The target is the sulfur carrier subunit of bacterial molybdopterin synthase, a small protein that delivers sulfur during molybdenum cofactor synthesis.

Target sequence: MKIKVKLYTTLEKYAKGKVLENNTIILHKDTTLQGLSHYLNIPNDNGIVFLVNDSLKDKEFGLHEGDEVKIFSFIAGG

Starting nanobody sequence: QVQLQESGGGLVQAGGSLRLSCAASGSISSSYSMGWYRQAPGKEREFVATIFSFGITAYADSVKGRFTISRDNAKNTVYLQMNSLKPEDTAVYYCAVLRLIPTSGTLKVKYWGQGTQVTVSS

Predicted structure:
């Protein structure tokens, strides 16, 4: 399953070595947002926001082929 | 302790445009987002759009590509540009200040505005 992922702010470092140059990741077909977070080694951090195709989704949302995922920390520093 | 004041509502023909504004009184933490909800007669209040502190935006599927949310942080003001309006967009539009519930990933409204009527005639 091929998806696009963009990491923002303090989370940008977690793309290193995991995300292809075109912002693409290849995942198992049954991967959730929580599974994606584990793949990227993002700590289990309250305040992480997931958008799938510009809609807010929770960690249990199942990803599909061609989904565009944006991940950022909403509670950075504050 | 925070008051929200909407403006810009009105009557418009289908295909037309309106721009809503919402000014917040008082200080709003950067850990909150501002956004818009709407309620049509006989329906539950539904999410329309939000803008987060980093300028990242999210939209309901029904308005994507037609509505644009923006924010002026210096004025504590959020705007909703509504283009290509349809009769089904007719509703009271509420400005809201939202807090993310970190454990569930859901948004909770902390403060509601009074609402502004938008009526789209066919």

The site is a largely hydrophobic patch formed by target strand residues Tyr8, Val49, Leu51 and Phe72 and loop residue Phe74, beside a polar loop containing Asn53, Asp54 and Ser55. The nanobody covers the patch with its CDR2 and CDR3 loops, while its Tyr59, Asp61 and Lys64 hydrogen-bond to the polar loop. Numbering is sequential along each chain and follows no antibody scheme.

Every structure and outcome here is a computational prediction, with nothing measured in a laboratory. Each design is built from, and compared with, the best so far, called the template.

What happens when Phe54Ile and Leu100Gly enter the starting nanobody? Phe54, in CDR2, rests on target Thr9, and Leu100, in CDR3, lies against target Gly47, Val49 and Phe74.

Predicted affinity increases greatly, and this design becomes the template. Ile54 sits on target Phe72, while Gly100 only grazes target Phe74. Binder Tyr32, Phe52 and Leu98 gain contacts with target Gly77, Val49 and Phe74 respectively, although Pro102 leaves target Asn46. The smaller side chains may let neighboring residues settle onto the patch, but neither substitution can be credited alone.

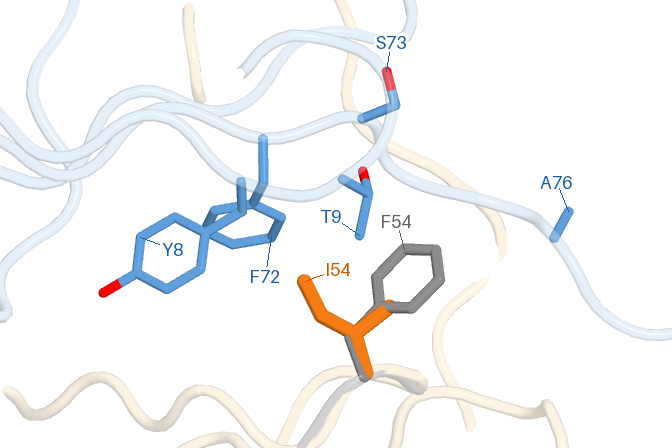
Phe54Ile is shown with the old side chain in gray, the new one in orange, and target residues including Tyr8, Thr9 and Phe72 in blue. Throughout, dashed lines are the polar contacts of just the one model drawn; some don't hold up in repeat predictions, and the text doesn't count them.

How does the template respond to Phe52Leu with Arg99Lys? Phe52, in CDR2, nestles among target Val49, Phe72 and Phe74, whereas Arg99, in CDR3, only brushes target Phe74 and Ala76.

Predicted affinity decreases sharply, and no reliable binding arrangement emerges. Leucine is hydrophobic too, but it may lack the broad, flat surface needed beside the target's aromatic rings.

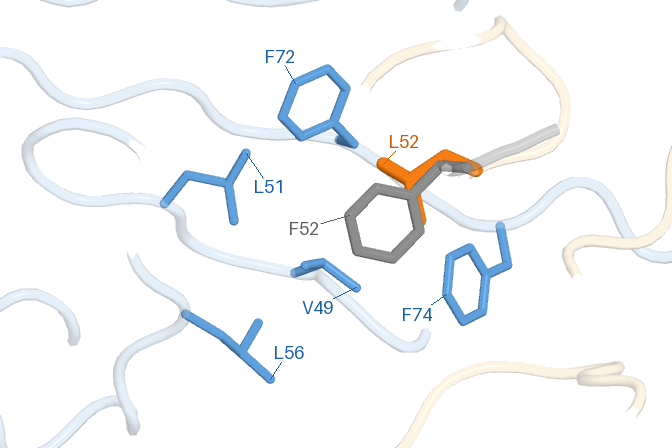
Phe52Leu is shown with target Val49, Phe72 and Phe74.

What if Phe52Leu is paired with Ser31Asn instead? Phe52 holds the same hydrophobic contacts, and Ser31, in CDR1, lies at the fringe of target Ile75, Gly77 and Gly78.

The decrease in predicted affinity is again large, and the nanobody cannot be placed with confidence. Since both designs share Phe52Leu, loss of the ring is the likeliest cause.

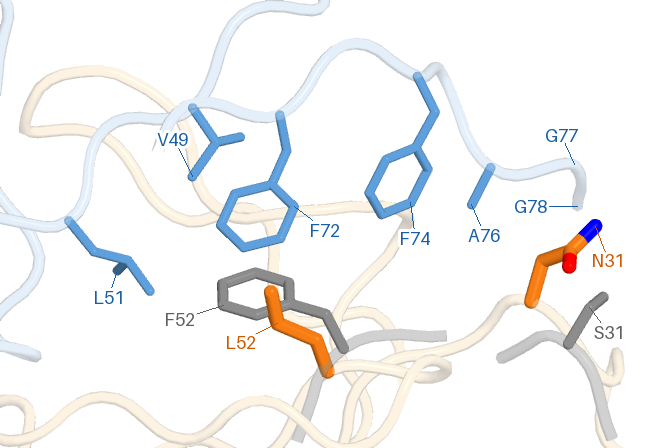
Phe52Leu and Ser31Asn appear with target Val49, Phe72, Phe74 and Gly77.

What do Tyr32Gly and Ser104Pro do? Tyr32, in CDR1, leans on the target's terminal Gly77 and Gly78, and Ser104, in CDR3, just reaches target Asp58.

Predicted affinity increases, so both substitutions join the template. Gly32 only skims target Ala76 and Gly77, Pro104 makes no lasting contact, and framework residue Phe47 now meets target Leu56. The benefit may be indirect, with less bulk near the target's tail or a stiffer CDR3 helping the nanobody to seat itself.

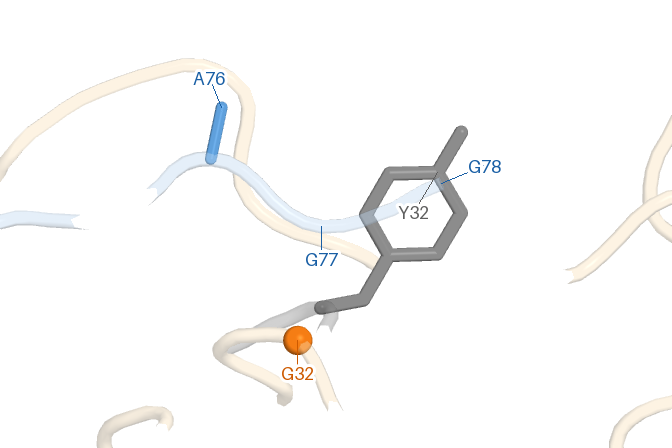
Tyr32Gly is shown with target Ala76, Gly77 and Gly78.

How do Ser29Lys, Ser53Tyr and Gly100Arg fare together? The old residues, in CDR1, CDR2 and CDR3, lightly touch target Gly78, Ile75 and Phe74 respectively.

There is a large decrease in predicted affinity. Lys29 finds no stable partner, yet Tyr53 hydrogen-bonds to the backbone of target Ser73 and presses on its Phe74 and Ile75, and Arg100 also lies against target Phe74. These added contacts do not explain the result, though bulky replacements for small residues may strain the fit.

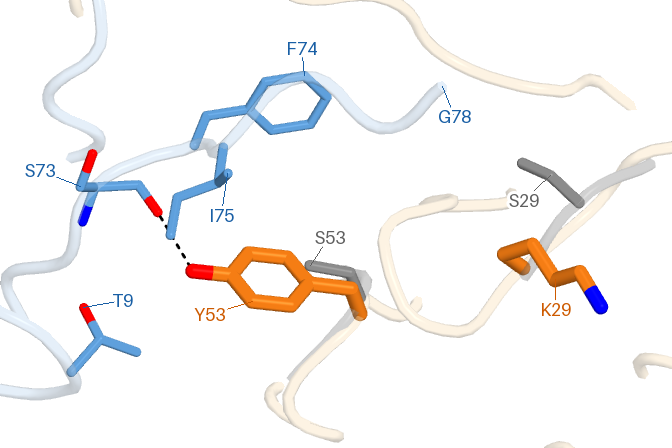
Ser53Tyr and Ser29Lys are drawn with target Ser73, Phe74, Ile75 and Gly78.

What follows from Gly32Phe, Thr57Pro and Leu98Ser? Gly32 skims target Ala76 and Gly77, Thr57 in CDR2 grazes target Leu51 and Asp54, and Leu98 in CDR3 rests on target Phe74.

Predicted affinity decreases. Pro57 keeps the same light contacts, but Ser98 disengages, binder Ser33 loses its packing against target Phe74, and Phe32 hardly reaches that ring. Poorer coverage of this hydrophobic side chain is a plausible cause.

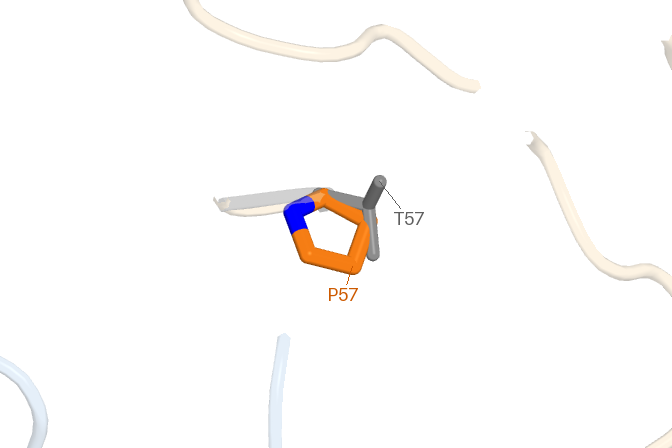
Thr57Pro is shown with no target residue near enough to draw.

What is the effect of Ser29Thr, Gly32Thr and Ile56Glu? Ser29 and Gly32 sit loosely by the target's tail, while Ile56, in CDR2, lies against target Tyr8 and Phe72.

This combination decreases predicted affinity. Glu56 keeps both aromatic neighbors and adds a hydrogen bond to target Tyr8 and a salt bridge to target Lys70. Thr32 meets target Gly77, Thr29 has no stable contact, and the backbone of Tyr59 loses a hydrogen bond to target Ser55. The new polar bonds may not repay the cost of partly burying a charge.

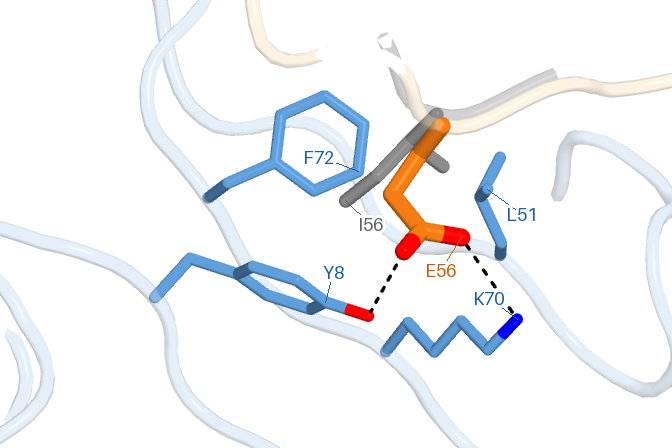
Ile56Glu appears with target Tyr8, Leu51, Lys70 and Phe72.

Where do Phe52Asp, Pro102Ser and Lys110Arg lead? In this template Phe52 contacts target Val49, Leu51, Phe72 and Phe74. In CDR3, Pro102 sits on target Leu56, and Lys110 brushes target Gly77 and Gly78.

Predicted affinity decreases steeply, leaving no dependable model of the complex. The likeliest culprit is Asp52, a short, charged side chain replacing a ring in the middle of the hydrophobic patch.

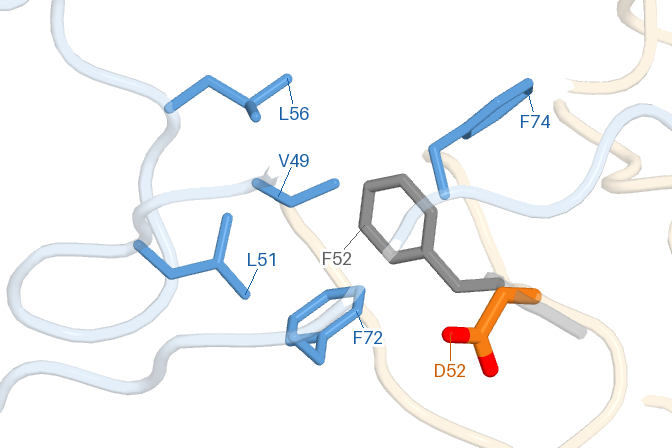
Phe52Asp, overlaid on the template's pose, is shown with target Val49, Leu51, Phe72 and Phe74.

What about Ile54Lys with Ile56Val? Both isoleucines lie against target Tyr8 and Phe72.

A large decrease in predicted affinity follows, and the nanobody's position becomes uncertain. Lysine brings a charge to the aromatic pair and valine offers it less surface, so either could be responsible.

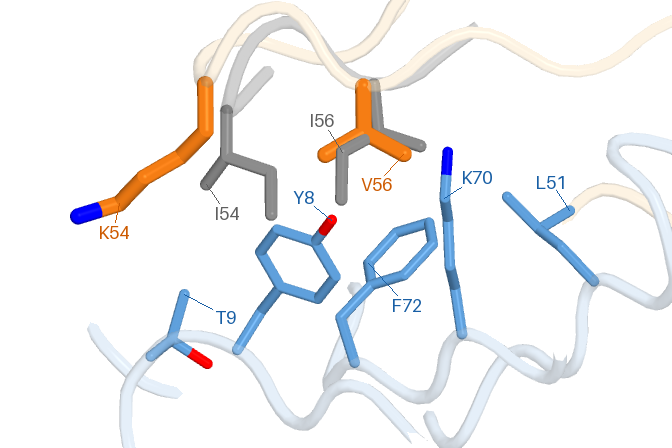
Ile56Val and Ile54Lys are drawn with target Tyr8, Thr9 and Phe72.

How does CDR3 take Leu98Trp, Arg99Tyr and Gly100Thr? Leu98 rests on target Phe74, which Arg99 and Gly100 only graze.

Predicted affinity decreases greatly. All three new residues make only glancing contact with target Phe74, so the leucine's packing goes unreplaced. Bulky or branched side chains seem to fit this stretch poorly.

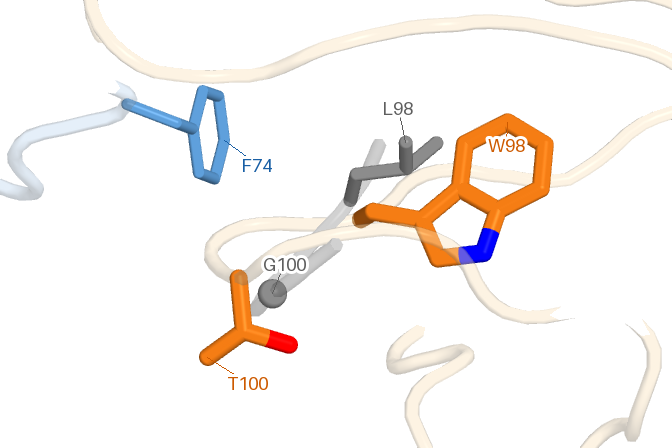
Leu98Trp and Gly100Thr are shown with target Phe74.

What comes of Ser30Gln, Ile54Val and Arg99Phe? Ser30, in CDR1, just reaches target Gly78, Ile54 covers target Tyr8 and Phe72, and Arg99 brushes target Phe74 and Ala76.

The design shows a sharp decrease in predicted affinity. Val54 keeps target Phe72 but gives up Tyr8, neither Gln30 nor Phe99 holds a contact, and Leu98 comes off target Phe74. Valine may be too short to span the aromatic pair, though the loss in CDR3 could matter as much.

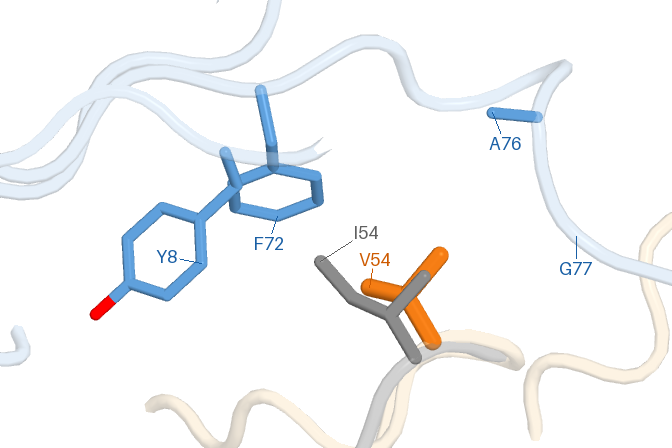
Ile54Val appears with target Tyr8 and Phe72.

What happens with Ser33Gly and Leu98Ser? Ser33, in CDR1, and Leu98 both lie against target Phe74.

Predicted affinity decreases by a wide margin. Gly33 retains only a trace of contact and Ser98 has none that persists, although Ile54 gains target Thr9. As in the earlier design containing Leu98Ser, uncovering target Phe74 appears costly.

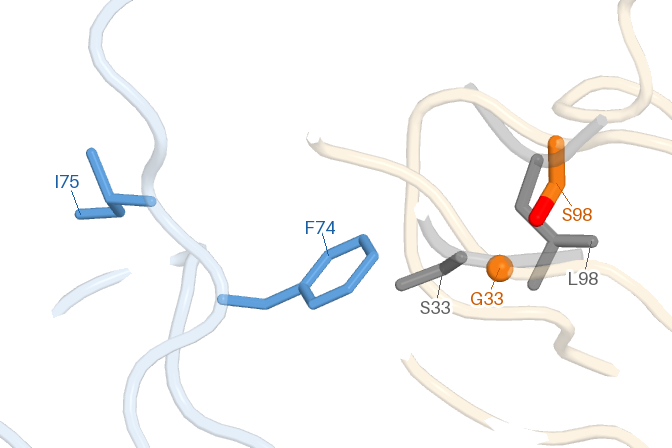
Ser33Gly and Leu98Ser are drawn with target Phe74 and Ile75.

How does a design with Ser30Glu and Ile54Tyr compare? Ser30 is at the edge of target Gly78, and Ile54 sits on target Tyr8 and Phe72.

Its predicted affinity decreases sharply. Tyr54 contacts target Thr9 instead of the aromatic pair, Phe52 loses target Val49, and Glu30 has no lasting partner. The starting Phe54 also sat on target Thr9, which suggests that a ring here cannot settle where isoleucine does.

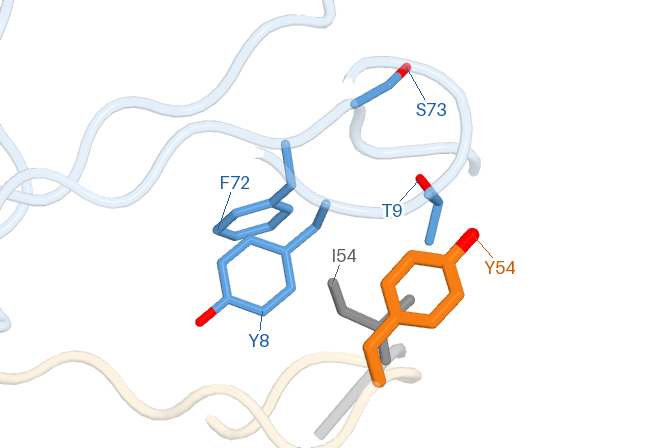
Ile54Tyr is shown with target Tyr8, Thr9, Phe72 and Ser73.

And if Ile54Tyr comes with Ile56Lys? This replaces both isoleucines that face target Tyr8 and Phe72.

Predicted affinity decreases greatly, with no trustworthy arrangement to inspect. A bulky ring and a charge probably disrupt the hydrophobic fit, and Lys56 might also be repelled by target Lys70.

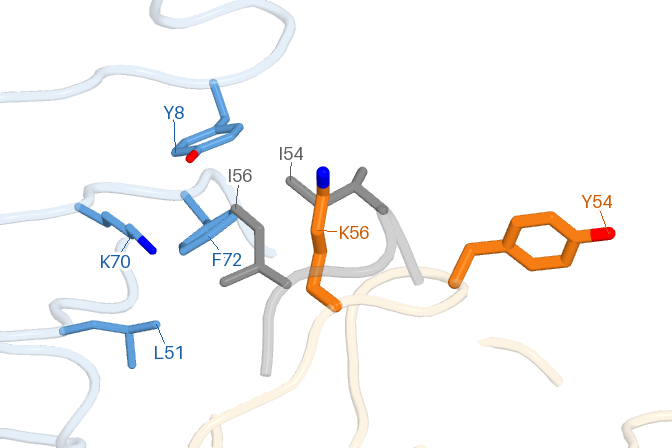
Ile56Lys and Ile54Tyr appear with target Tyr8, Leu51, Lys70 and Phe72.

What do Ile54Leu, Thr57Pro and Arg99Lys bring? Ile54 contacts target Tyr8 and Phe72, Thr57 grazes target Leu51 and Asp54, and Arg99 brushes target Phe74 and Ala76.

They bring an increase in predicted affinity, and all three enter the template. Leu54 reaches target Thr9 while keeping both aromatic contacts, and Pro57 and Lys99 remain peripheral. Leucine branches farther from the backbone than isoleucine, which may suit this surface, although proline could also help by steadying CDR2.

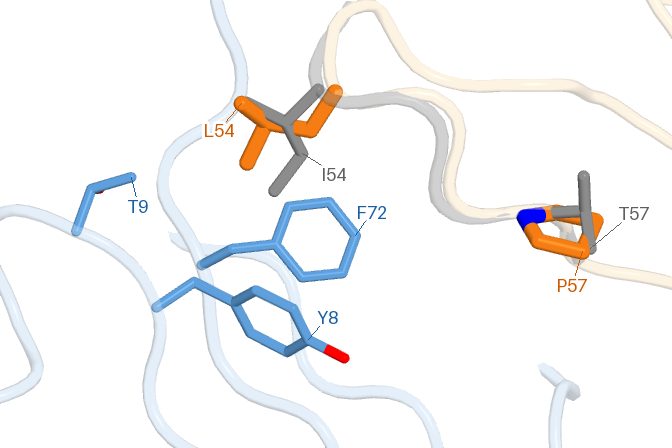
Ile54Leu and Thr57Pro are shown with target Tyr8, Thr9 and Phe72.

How do Pro57His and Lys110Met affect this template? Pro57 lightly touches target Leu51 and Asp54, and Lys110 just reaches target Gly77.

Predicted affinity decreases steeply. His57 keeps the same faint contacts and Met110 has no stable one, while Ser33 loses target Phe74 and Phe52 loses target Val49. These distant losses suggest a shift in how the loops sit.

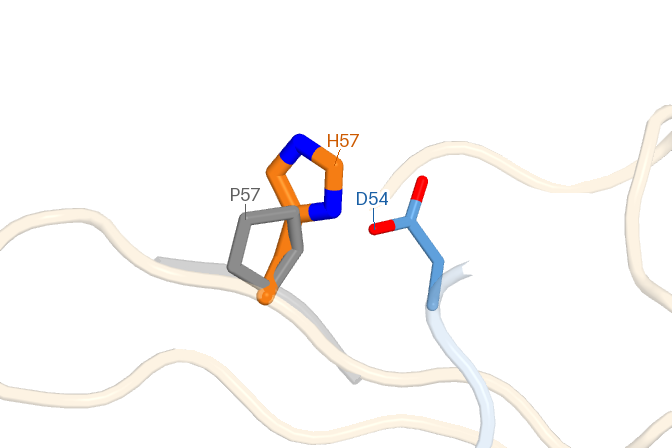
Pro57His is drawn with target Asp54.

What results from Pro57Phe, Tyr59Lys and Pro102Phe? Pro57 skims target Leu51 and Asp54, the backbone of Tyr59 in CDR2 hydrogen-bonds to target Asp54 and Ser55, and Pro102 rests on target Leu56.

The result is a large decrease in predicted affinity. Lys59 preserves the backbone bonds, Phe57 leans on target Asp54, and Leu107 takes over target Leu56 as Phe102 disengages. However, Leu54 loses target Phe72 and Ile101 loses target Gly47. Removing the prolines may loosen both loops.

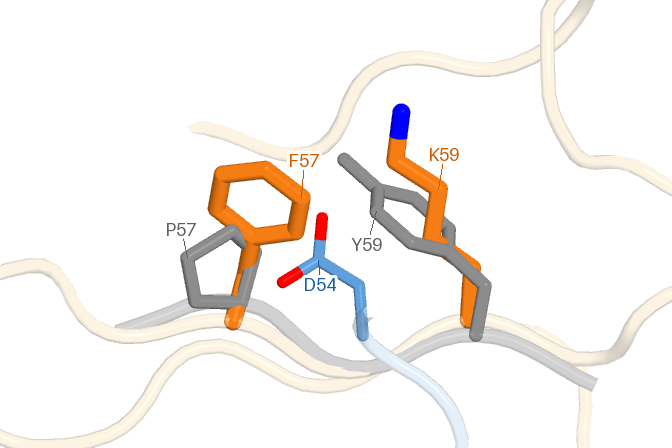
Tyr59Lys and Pro57Phe appear with target Asp54.

What changes with Ser31Asn and Ser33Ile? Ser31 grazes target Ile75, and Ser33 lies against target Phe74.

Predicted affinity decreases greatly. Ile33 still contacts target Phe74 and Asn31 stays marginal, but Ile101 comes away from target Gly47. The contacts explain little, though extra bulk at position 33 may nudge CDR3 aside.

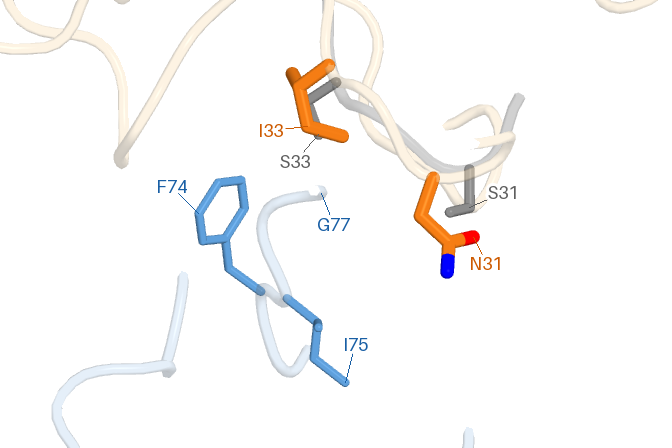
Ser33Ile and Ser31Asn are shown with target Phe74, Ile75 and Gly77.

The best design overall is the template carrying Tyr32Gly, Phe54Leu, Thr57Pro, Arg99Lys, Leu100Gly and Ser104Pro. Its predicted affinity is far higher than that of the starting nanobody, although confidence in its modelled interface is only moderate.

Final sequence: QVQLQESGGGLVQAGGSLRLSCAASGSISSSGSMGWYRQAPGKEREFVATIFSLGIPAYADSVKGRFTISRDNAKNTVYLQMNSLKPEDTAVYYCAVLKGIPTPGTLKVKYWGQGTQVTVSS

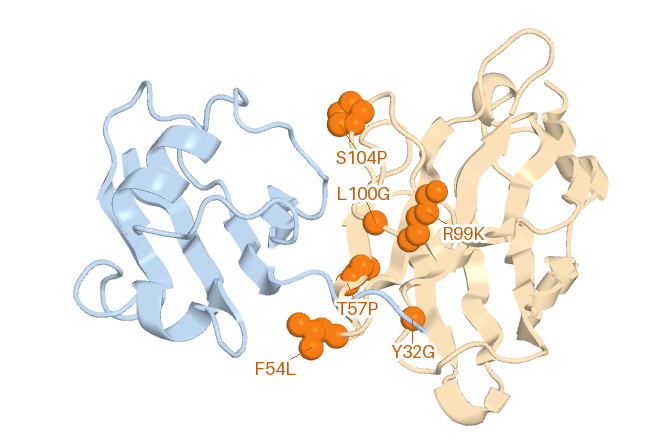
The whole final complex is shown with the target in pale blue, the binder in pale orange, and side chains that differ from the start as orange spheres.

For this target, the predictions favor a close hydrophobic fit led by CDR2. Because substitutions always come in groups, each preference is an inference. Binder position 52 favors phenylalanine against target Val49, Phe72 and Phe74. Positions 54 and 56 favor medium-sized aliphatic side chains, best seen as Leu54 and Ile56, over target Tyr8 and Phe72. Target Phe74 is best surrounded by a small Ser33 and a hydrophobic Ile101, with leucine retained at 98.

Around this core, binder Ala58 covers target Leu51, and Phe47 and Pro102 cover target Leu56. The target's polar loop is held by the backbone of binder Tyr59 and by Asp61 and Lys64, with Asp61 also forming a salt bridge to target Lys57. The favored designs have glycine at 32 and 100, and the best has proline at 57.

The predictions argue against charges at binder positions 52, 54 and 56, aromatic rings at 54, and added bulk at 33, 53 and 100. They favor keeping the target's aromatic patch snugly covered over adding hydrogen bonds or salt bridges at its edge.